User: The target is the cyclophilin TM1367-like domain-containing protein from Spirochaeta thermophila.

Target sequence: MKVRLVIDEEVFEAELFDTPLGRAIAALLPVEGRGAFWGSEIYFPIALRRSLERPQELVQPGDLAYWPGGPSFCIFWGPTPISGPGEIRPASEVEVFGRITSDLAGFDRVKRPVVRVERVE

Starting nanobody, numbered sequentially along the chain: QVQLQESGGGLVQSGGSLRLSCAASRNIFEFLAMGWYRQAPGNQRELVASIASSGRTNYVDSVKGRFTISRDIAENTVYLQMNSLNPEDTAVYYCKGYWFDSGRIHSYWGKGTQVTVSS

Modelled complex:
């Protein structure tokens, strides 16, 4: 499923995976929230409580992930404060449910972590 | 308010060992992650090691195989065991904790403990 992320004044294109989690997220759209930065991550609350089916300790640039501890919709584009060299390490296990497909350079211009996620028709 | 207090620093000969402790005023199970950082004179603070709430650890390359981060939940303390020390490890070592509260990740630095490795 194709989605649009509007973050501050920047627009990103993304795709949600056709997985149980990806479909659960898709069913909640549109979602919006005021998030926070954690290094090169933005996270915001999402009204979804699920166990992780495919937990991961490392993610890739552009990954969209669910963190059950918030619960949060997490957006990664670079290292977090606990990442080692060449890795992106979430605070704890997440499950990736999508990925940004457009240029990540726009994150350099994001100053306020205000996020809206909507379907692209 | 979170308070972190480091201890265990000091002077040690090259090849020696030290164990740093970071005592927390808050239950360390509440932390998403805790980390040890160090700052040598004239440099920025750099990550040395981290431990996630799951117990998973991560190390920077320069300390892999020599340093071990661990925790003791009953003592509410995180440790950094430093073996095979060399003069390049000389720095002030800081503990940092990350916790989630009210939708946000918060953090606090300890005051630091000096480690000096003589050649």
């Amino acid at each position: 499923m194709k989605v649009r992320l509007v973050i501050d004044e920047e627009v990103f294109e993304a795709e949600l995976f056709d997985t149980p989690l990806g479909r659960a997220i898709a069913a909640l759209l549109p979602v919006e929230g005021r998030g926070a930065f954690w290094g090169s991550e933005i996270y915001f609350p999402i009204a979804l409580r699920r166990s992780l089916e495919r937990p991961q300790e490392l993610v890739q640039p552009g990954d969209l992930a669910y963190w059950p501890g918030g619960p949060s919709f997490c957006i990664f584009w670079g290292p977090t404060p606990i990442s080692g060299p060449g890795e992106i390490r979430p605070a704890s296990e997440v499950e990736v449910f999508g990925r940004i497909t457009s240029d990540l350079a726009g994150f350099d211009r994001v100053k306020r972590p205000v996020v809206r996620v909507e379907r692209v028709e | 308010q979170v308070q972190l207090q480091e201890s265990g620093g000091g002077l040690v000969q090259s090849g020696g060992s030290l164990r740093l402790s970071c005592a927390a005023s808050r239950n360390i199970f509440e932390f998403l992650a805790m980390g040890w950082y160090r700052q040598a004179p004239g440099n920025q603070r750099e990550l040395v090691a981290s431990i996630a709430s799951s117990g998973r650890t991560n190390y920077v390359d320069s300390v892999k195989g020599r340093f071990t981060i661990s925790r003791d939940i009953a003592e509410n303390t995180v440790y950094l065991q430093m073996n095979s020390l060399n003069p390049e490890d000389t720095a002030v070592y800081y503990c940092k904790g990350y916790w989630f509260d009210s939708g946000r990740i918060h953090s606090y630095w300890g005051k630091g403990t000096q480690v000096t490795v003589s050649s």

Expert: All structures and binding outcomes here are predictions from modelled complexes, not measurements.

User: The first candidate is F100H+I105L, in the binder's CDR3. Phe100 rests against target Trp67 and Gly70, while Ile105 meets target Trp38 and Tyr43, with a backbone hydrogen bond to the latter. Does it bind worse than the starting design?

Expert: Yes, it is predicted to be worse. His100 keeps target Trp67 but trades Gly70 for Gly69, and Leu105 adds target Trp67 and Ala91. A polar ring may suit this nonpolar surface poorly, though either mutation could be responsible.

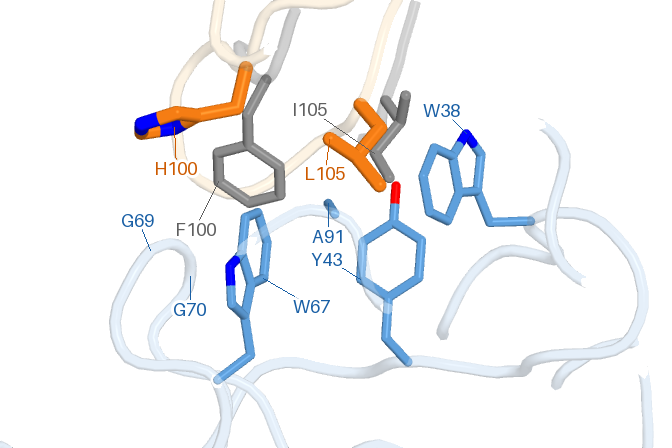
F100H+I105L near target Trp38, Tyr43 and Trp67, with old side chains gray, new ones orange and target residues blue. Each close-up shows one of several predicted models, with close polar atoms joined by dashes; the text counts only contacts that most of the models share.

User: Binder Ser53, in CDR2, has no steady contact with the target. I'm worried S53W might wreck binding. Should I be?

Expert: Yes, binding is predicted to worsen sharply, and the model finds no reliable pose. There may be no room for so large a ring.

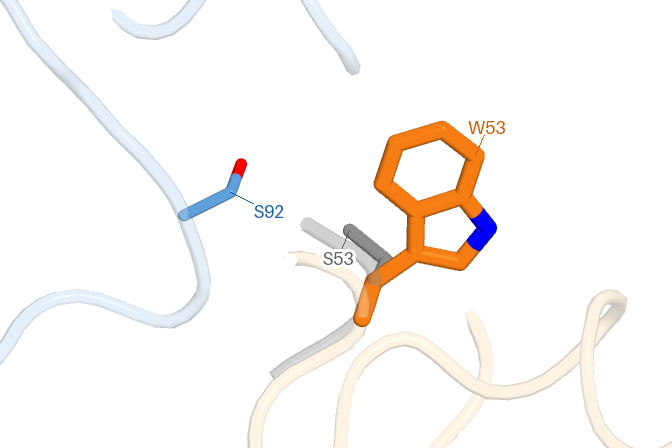
S53W beside target Ser92.

User: Binder Asn58, in CDR2, hydrogen-bonds to target Glu87 and lies against Arg89, while Ile105 sits on target Trp38 and Tyr43. How does N58E+I105Y alter recognition?

Expert: Predicted recognition worsens greatly, leaving no trustworthy pose. Glu58 might repel target Glu87, or Tyr105 might crowd the aromatic patch, but the two effects cannot be separated.

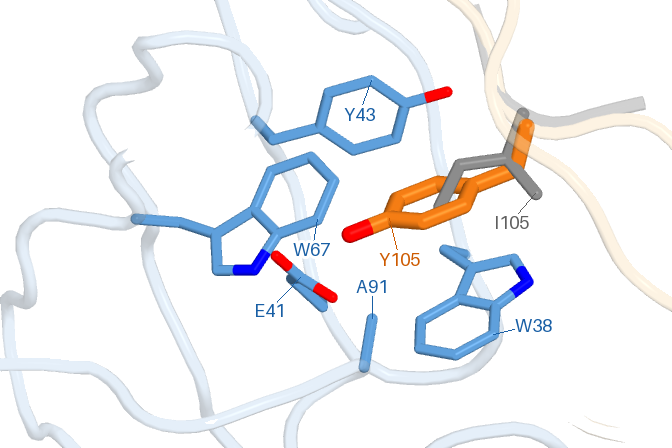
I105Y among target Trp38, Tyr43 and Trp67.

User: Binder Leu32, in CDR1, touches target Trp67 and Ala91, and Asn58 contacts target Glu87 and Arg89. Is L32Y+N58V a stronger binder than the running best?

Expert: No, it is predicted to be much weaker, and its placement is uncertain. Valine cannot form asparagine's side-chain hydrogen bond, and tyrosine needs more space than leucine, so either could contribute.

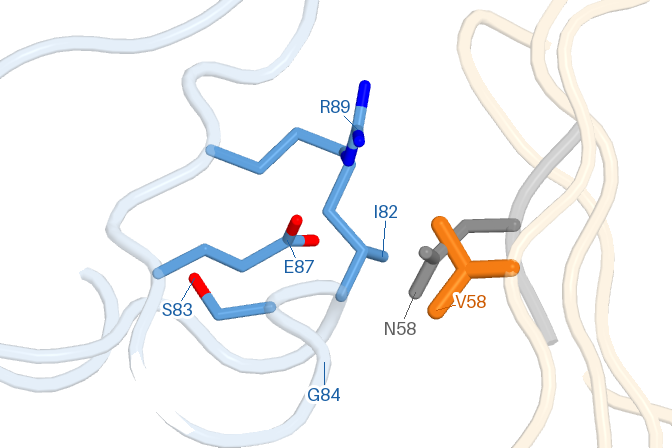
N58V near target Ile82, Glu87 and Arg89.

User: Binder Tyr98, in CDR3, nestles against target Trp38, Pro81 and Ile82. Is Y98F worse at binding than the running best?

Expert: No, it is predicted to be better, and Y98F is carried forward. Phe98 keeps all three contacts, and binder Arg104 gains a hydrogen bond to the backbone of target Gly35. Removing the hydroxyl probably spares a polar group from burial among hydrophobic residues.

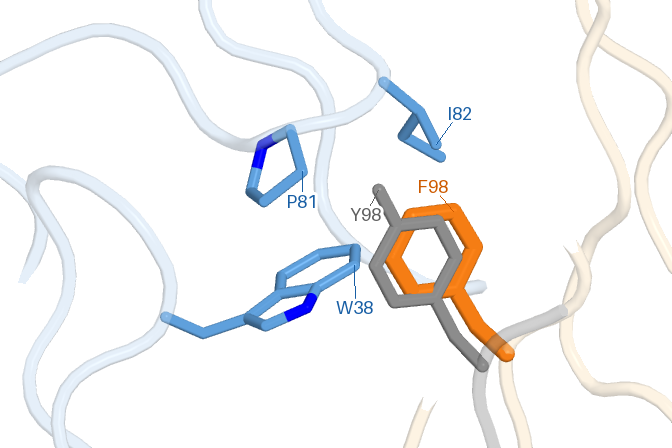
Y98F against target Trp38, Pro81 and Ile82.

User: Binder Ile105 lies on target Trp38 and Tyr43 and hydrogen-bonds to Tyr43 through the backbone. Should I worry about I105V?

Expert: Yes, binding is predicted to worsen. Val105 has the same partners and hydrogen bond, so these do not explain the loss. With one carbon fewer, it may cover the rings less fully.

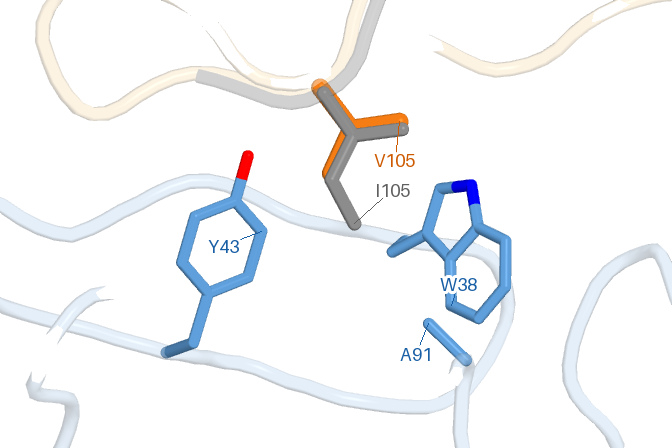
I105V beside target Trp38 and Tyr43.

User: Binder Phe100 leans on target Trp67 and Gly70. How does F100H alone alter recognition?

Expert: Recognition worsens greatly in the prediction. His100 contacts target Trp67 and Gly69, and binder Ile105 now reaches Trp67 too. Histidine itself is costly here, perhaps because its ring nitrogens lose water without gaining hydrogen-bond partners.

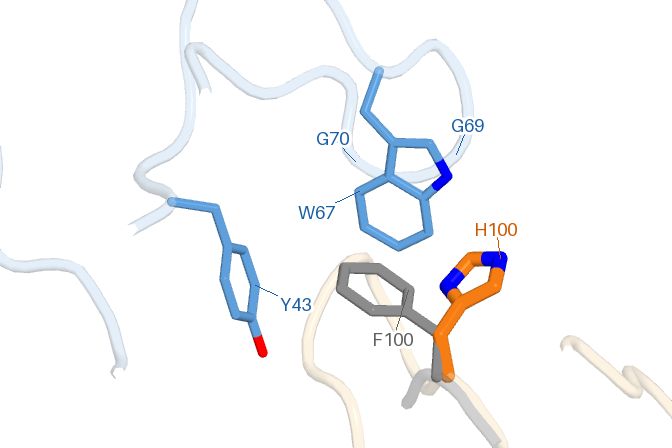
F100H near target Trp67, Gly69 and Gly70.

User: Binder Gly103, in CDR3, only grazes target Tyr43. Is G103D a stronger binder than the running best?

Expert: No, it is predicted to be about equivalent, so Gly103 stays. Asp103 touches target Pro45, but its charge probably remains in water at the rim of the interface.

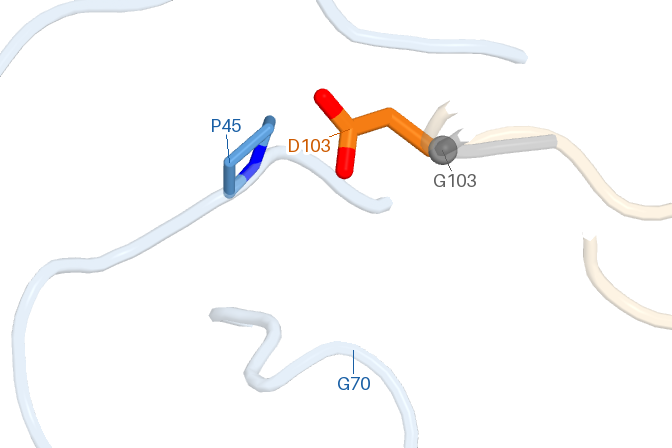
G103D near target Pro45 and Gly70.

User: Binder Phe98 sits against target Trp38, Pro81 and Ile82. Is F98K worse at binding than the running best?

Expert: Yes, it is predicted to be far worse, with no dependable pose. Lysine likely forces a charge into a hydrophobic site while giving up the ring that fills it.

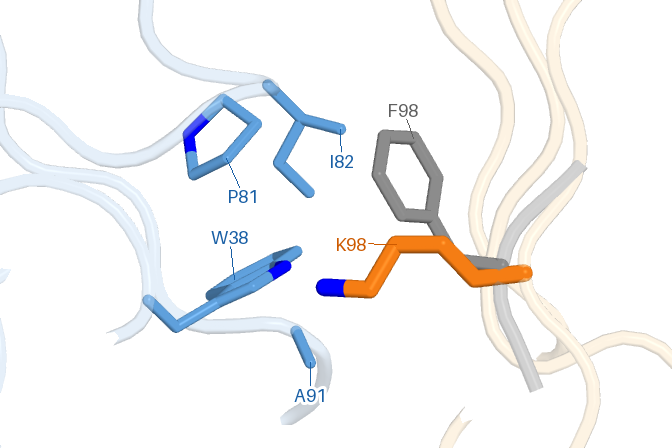
F98K laid onto the earlier design's pose, with target Trp38, Pro81 and Ile82.

User: F98I replaces that same ring, which touches target Trp38, Pro81 and Ile82. Should I worry that it wrecks binding?

Expert: Yes, predicted binding drops steeply. Ile98 keeps target Trp38 and Ile82 and reaches Ala91, but loses Pro81. Binder Ala33 and Leu47 also leave target Ile82, and binder Arg104 loses its hydrogen bond. Hydrophobicity alone seems insufficient without a broad, flat ring.

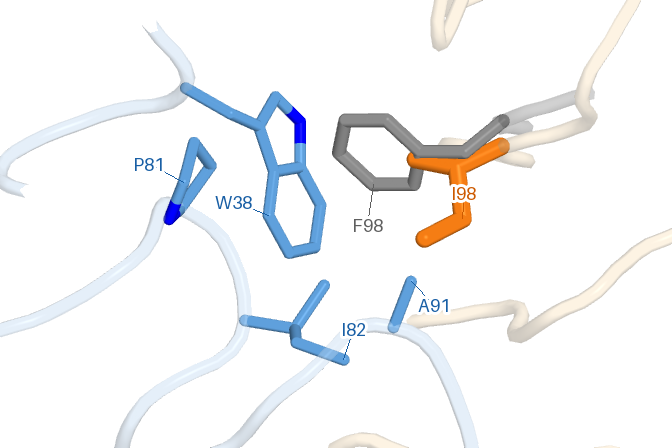
F98I among target Trp38, Pro81, Ile82 and Ala91.

User: In the running best, binder Asn58 hydrogen-bonds to target Glu87 and Arg89. Binder Arg104, in CDR3, touches target Ala36 and bonds to the Gly35 backbone. How does N58A+R104I alter recognition?

Expert: Predicted recognition worsens. Ala58 only brushes the target loop around Glu87, and Ile104 scarcely reaches target Tyr43. Elsewhere, binder Ser50 gains a hydrogen bond to the target Ile82 backbone, and binder Asp61 replaces Val60 against target Pro85. The lost hydrogen bonds probably outweigh this, though neither mutation is isolated.

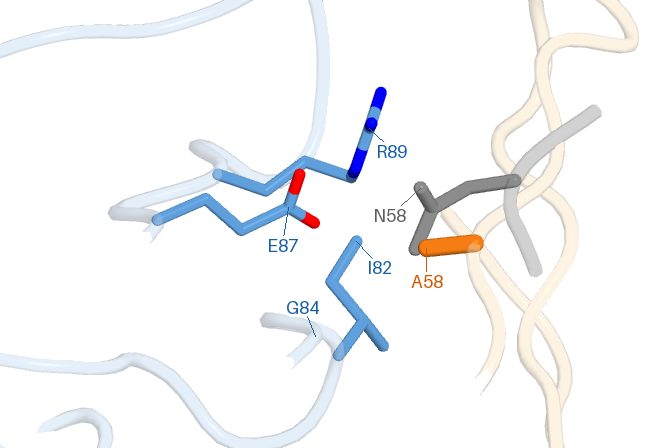
N58A near target Ile82, Glu87 and Arg89.

User: Binder Leu32 touches target Trp67, and binder Arg56, in CDR2, forms a salt bridge with target Glu57. Is L32Y+R56Q a stronger binder than the running best?

Expert: No, it is predicted to be much weaker, and the pose shifts. Tyr32 moves to target Pro79 and Ser83 and hydrogen-bonds to the Gly86 backbone, while Gln56 lands on target Ile82. The salt bridge disappears, as do the bonds from binder Asn58 to target Glu87 and from Arg104 to target Gly35. Extra bulk, lost charge or both may dislodge the binder.

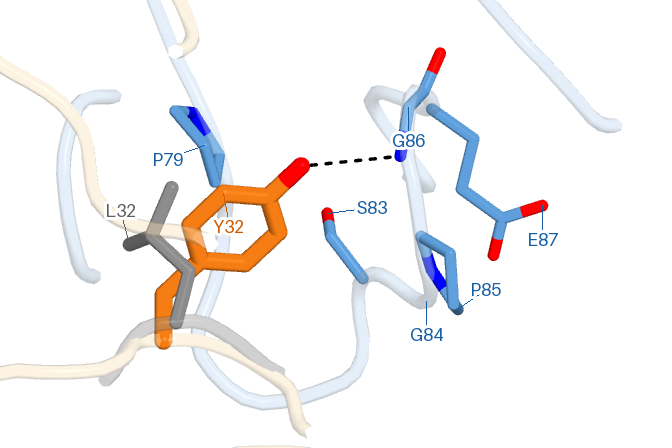
L32Y near target Pro79, Ser83 and Gly86, with the old binder laid onto the new pose.

User: Binder Phe100 covers target Trp67 and Gly70. Is F100G worse at binding than the running best?

Expert: Yes, it is predicted to be worse. Gly100 makes no lasting contact. Binder Ile105 reaches target Trp67, Arg104 swaps its hydrogen bond for contact with target Tyr43, and Arg56 nears the like-charged target Arg89. The loss is milder than with histidine alone, suggesting that a poorly matched polar ring can cost more than a gap.

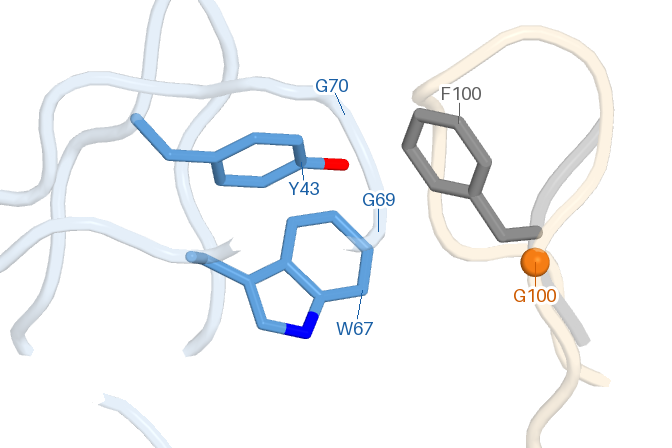
F100G near target Trp67, Gly69 and Gly70.

User: In the binder's CDR2, Ser50 just brushes target Ile82, and Ala52 has no steady contact. I'm worried S50T+A52R might wreck binding. Should I be?

Expert: No, it is predicted to enhance binding greatly, and both mutations join the running best. Thr50 settles against target Ile82. Arg52 hydrogen-bonds to the backbones of target Glu57 and Pro90 and lies against Glu57 and Ser92, despite the nearby positive charge of target Arg89. Threonine's methyl plausibly improves hydrophobic contact while arginine reaches backbone carbonyls, but their shares of the gain are unknown.

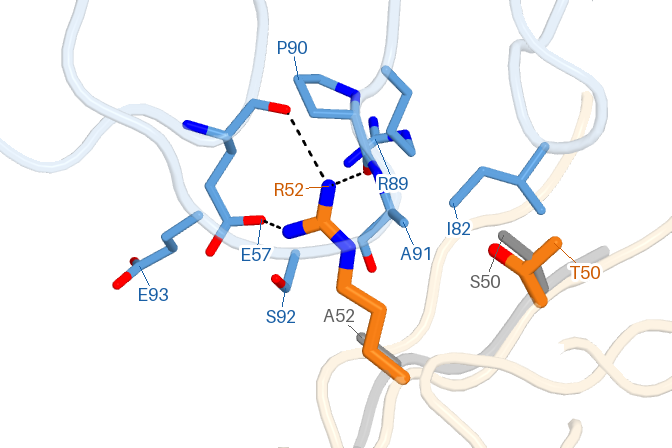
S50T+A52R near target Glu57, Ile82, Arg89, Pro90 and Ser92.

User: Binder Thr50 and Phe98 both touch target Ile82, and Phe98 also meets Trp38 and Pro81. How does T50R+F98K alter recognition?

Expert: Predicted recognition worsens severely. The binder adopts a different pose in which neither new residue holds a contact. Two charges probably suit this hydrophobic patch poorly, although F98K is already very damaging alone, so the part played by Arg50 is unclear.

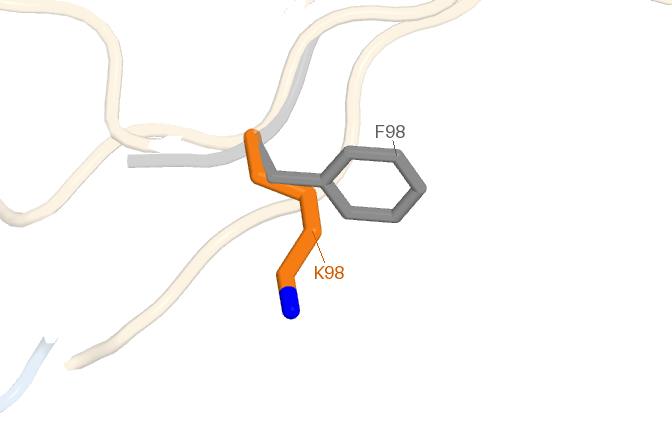
F98K with the old binder laid onto the new pose, where no target residue is close enough to be drawn.

User: Binder Arg104 now only skims target Ala36 and Tyr43. Is R104L a stronger binder than the running best?

Expert: No, the two are predicted to be roughly equivalent, so Arg104 stays. Leu104 skims the same residues, and binder Arg52 adds contact with target Ala91. Position 104 seems peripheral in this design, with no need for a positive charge.

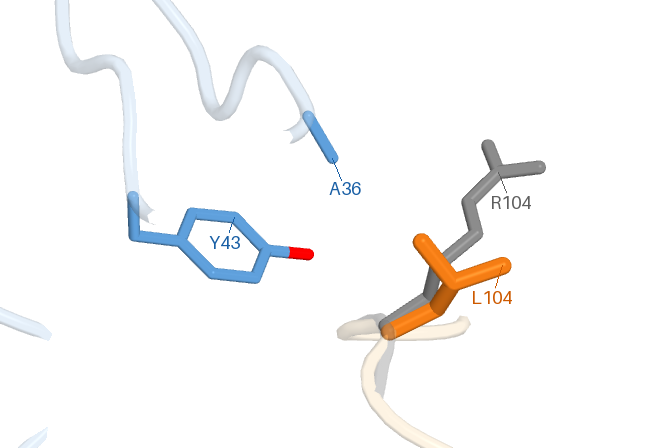
R104L beside target Ala36 and Tyr43.

User: Binder Arg52 hydrogen-bonds to the backbones of target Glu57 and Pro90 and touches Ser92. Is R52Y worse at binding than the running best?

Expert: Yes, it is predicted to be far worse. Tyr52 instead hydrogen-bonds to target Arg89 and the Ile82 backbone. Binder Leu47 and Thr50 lose target Ile82, Asn58 loses its bond to target Arg89, and Arg56 comes close to that like charge. Tyrosine apparently gives up arginine's anchors and displaces useful neighbours.

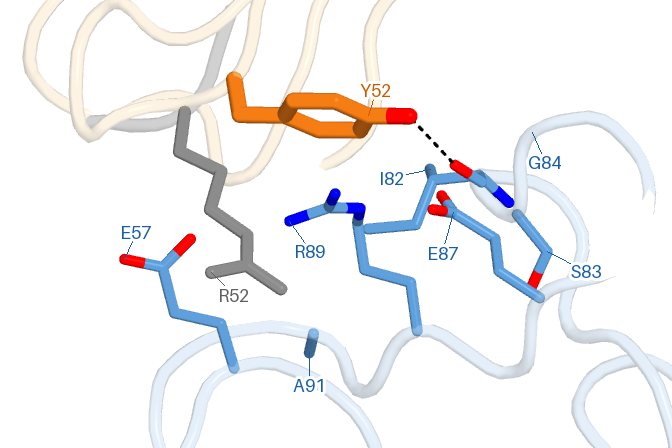
R52Y near target Glu57, Ile82 and Arg89.

User: Binder Leu32 rests on target Trp67 and Ala91, while Arg104 lightly touches target Ala36 and Tyr43. Should I worry about L32S+R104E?

Expert: Yes, binding is predicted to worsen markedly. Ser32 loses target Trp67 and hardly reaches Ala91, while Glu104 lies against target Ala36. Since position 104 tolerates leucine, lost hydrophobic contact at 32 is a plausible cause, but the new negative charge could also hurt.

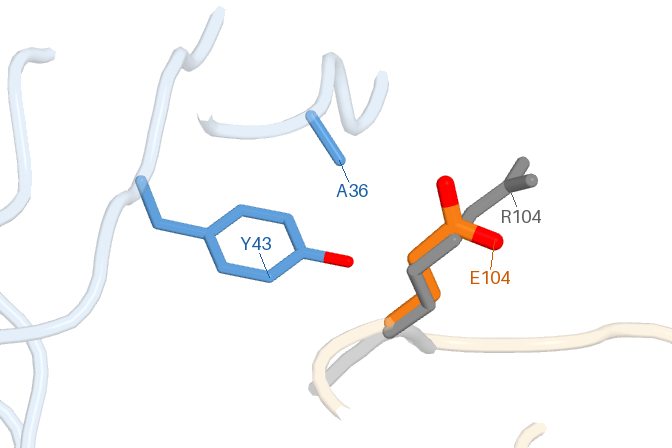
R104E beside target Ala36 and Tyr43.

User: Binder Arg56 forms a salt bridge with target Glu57, and Phe98 contacts target Trp38, Pro81 and Ile82. How does R56K+F98L alter recognition?

Expert: Recognition worsens greatly in the prediction. Lys56 keeps the salt bridge, but Leu98 loses target Pro81. Binder Leu47 and Thr50 also leave target Ile82, and Leu32 leaves target Ala91. The resemblance to F98I points to the missing ring, though R56K may contribute.

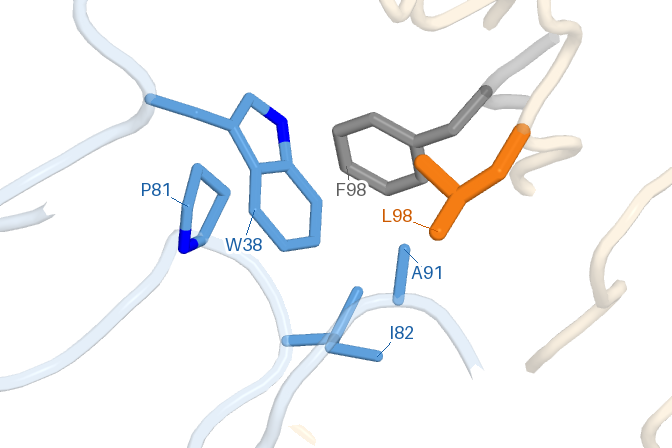
F98L among target Trp38, Pro81, Ile82 and Ala91.

User: Which design is best overall, and what does this target want from a binder?

Expert: The best is S50T+A52R+Y98F, with a confidently modelled interface and far better predicted binding than the start.

Its sequence: QVQLQESGGGLVQSGGSLRLSCAASRNIFEFLAMGWYRQAPGNQRELVATIRSSGRTNYVDSVKGRFTISRDIAENTVYLQMNSLNPEDTAVYYCKGFWFDSGRIHSYWGKGTQVTVSS

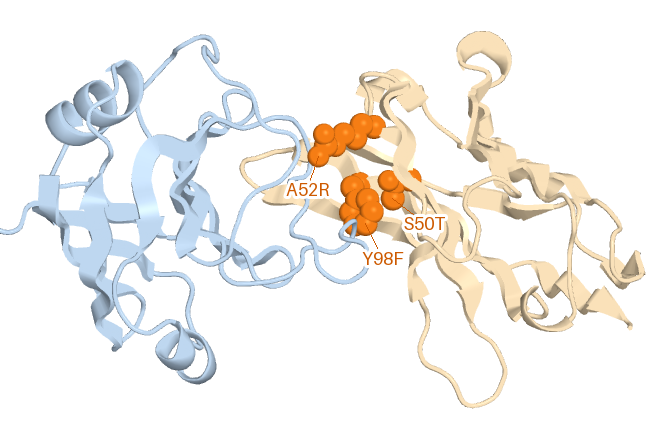
The whole final complex, with the target pale blue, the binder pale orange and side chains that differ from the start as orange spheres.

The predictions favor a closely fitted hydrophobic core. Binder position 98 does best with phenylalanine, an aromatic ring without a hydroxyl, against target Trp38, Pro81 and Ile82. Binder Leu47 and Thr50 also cover Ile82, and framework Tyr37 hydrogen-bonds to the target Pro81 backbone. On the target's aromatic strand residues, the models prefer binder Phe100 against Trp67 and Ile105 against Trp38 and Tyr43. Binder Leu32 also meets Trp67, though it is only changed alongside other mutations.

Along the target's loops, the predictions favor polar side chains: binder Arg52 reaching the Glu57 and Pro90 backbones, Arg56 pairing with Glu57, and Asn58 hydrogen-bonding to Arg89. The evidence is firmest for Arg52, as the other two are never changed alone. Binder positions 103 and 104 look more forgiving, accepting aspartate and leucine respectively.

The predictions argue against charged or aliphatic residues at binder position 98, histidine or glycine at 100, valine at 105, tyrosine at 52 and tryptophan at 53.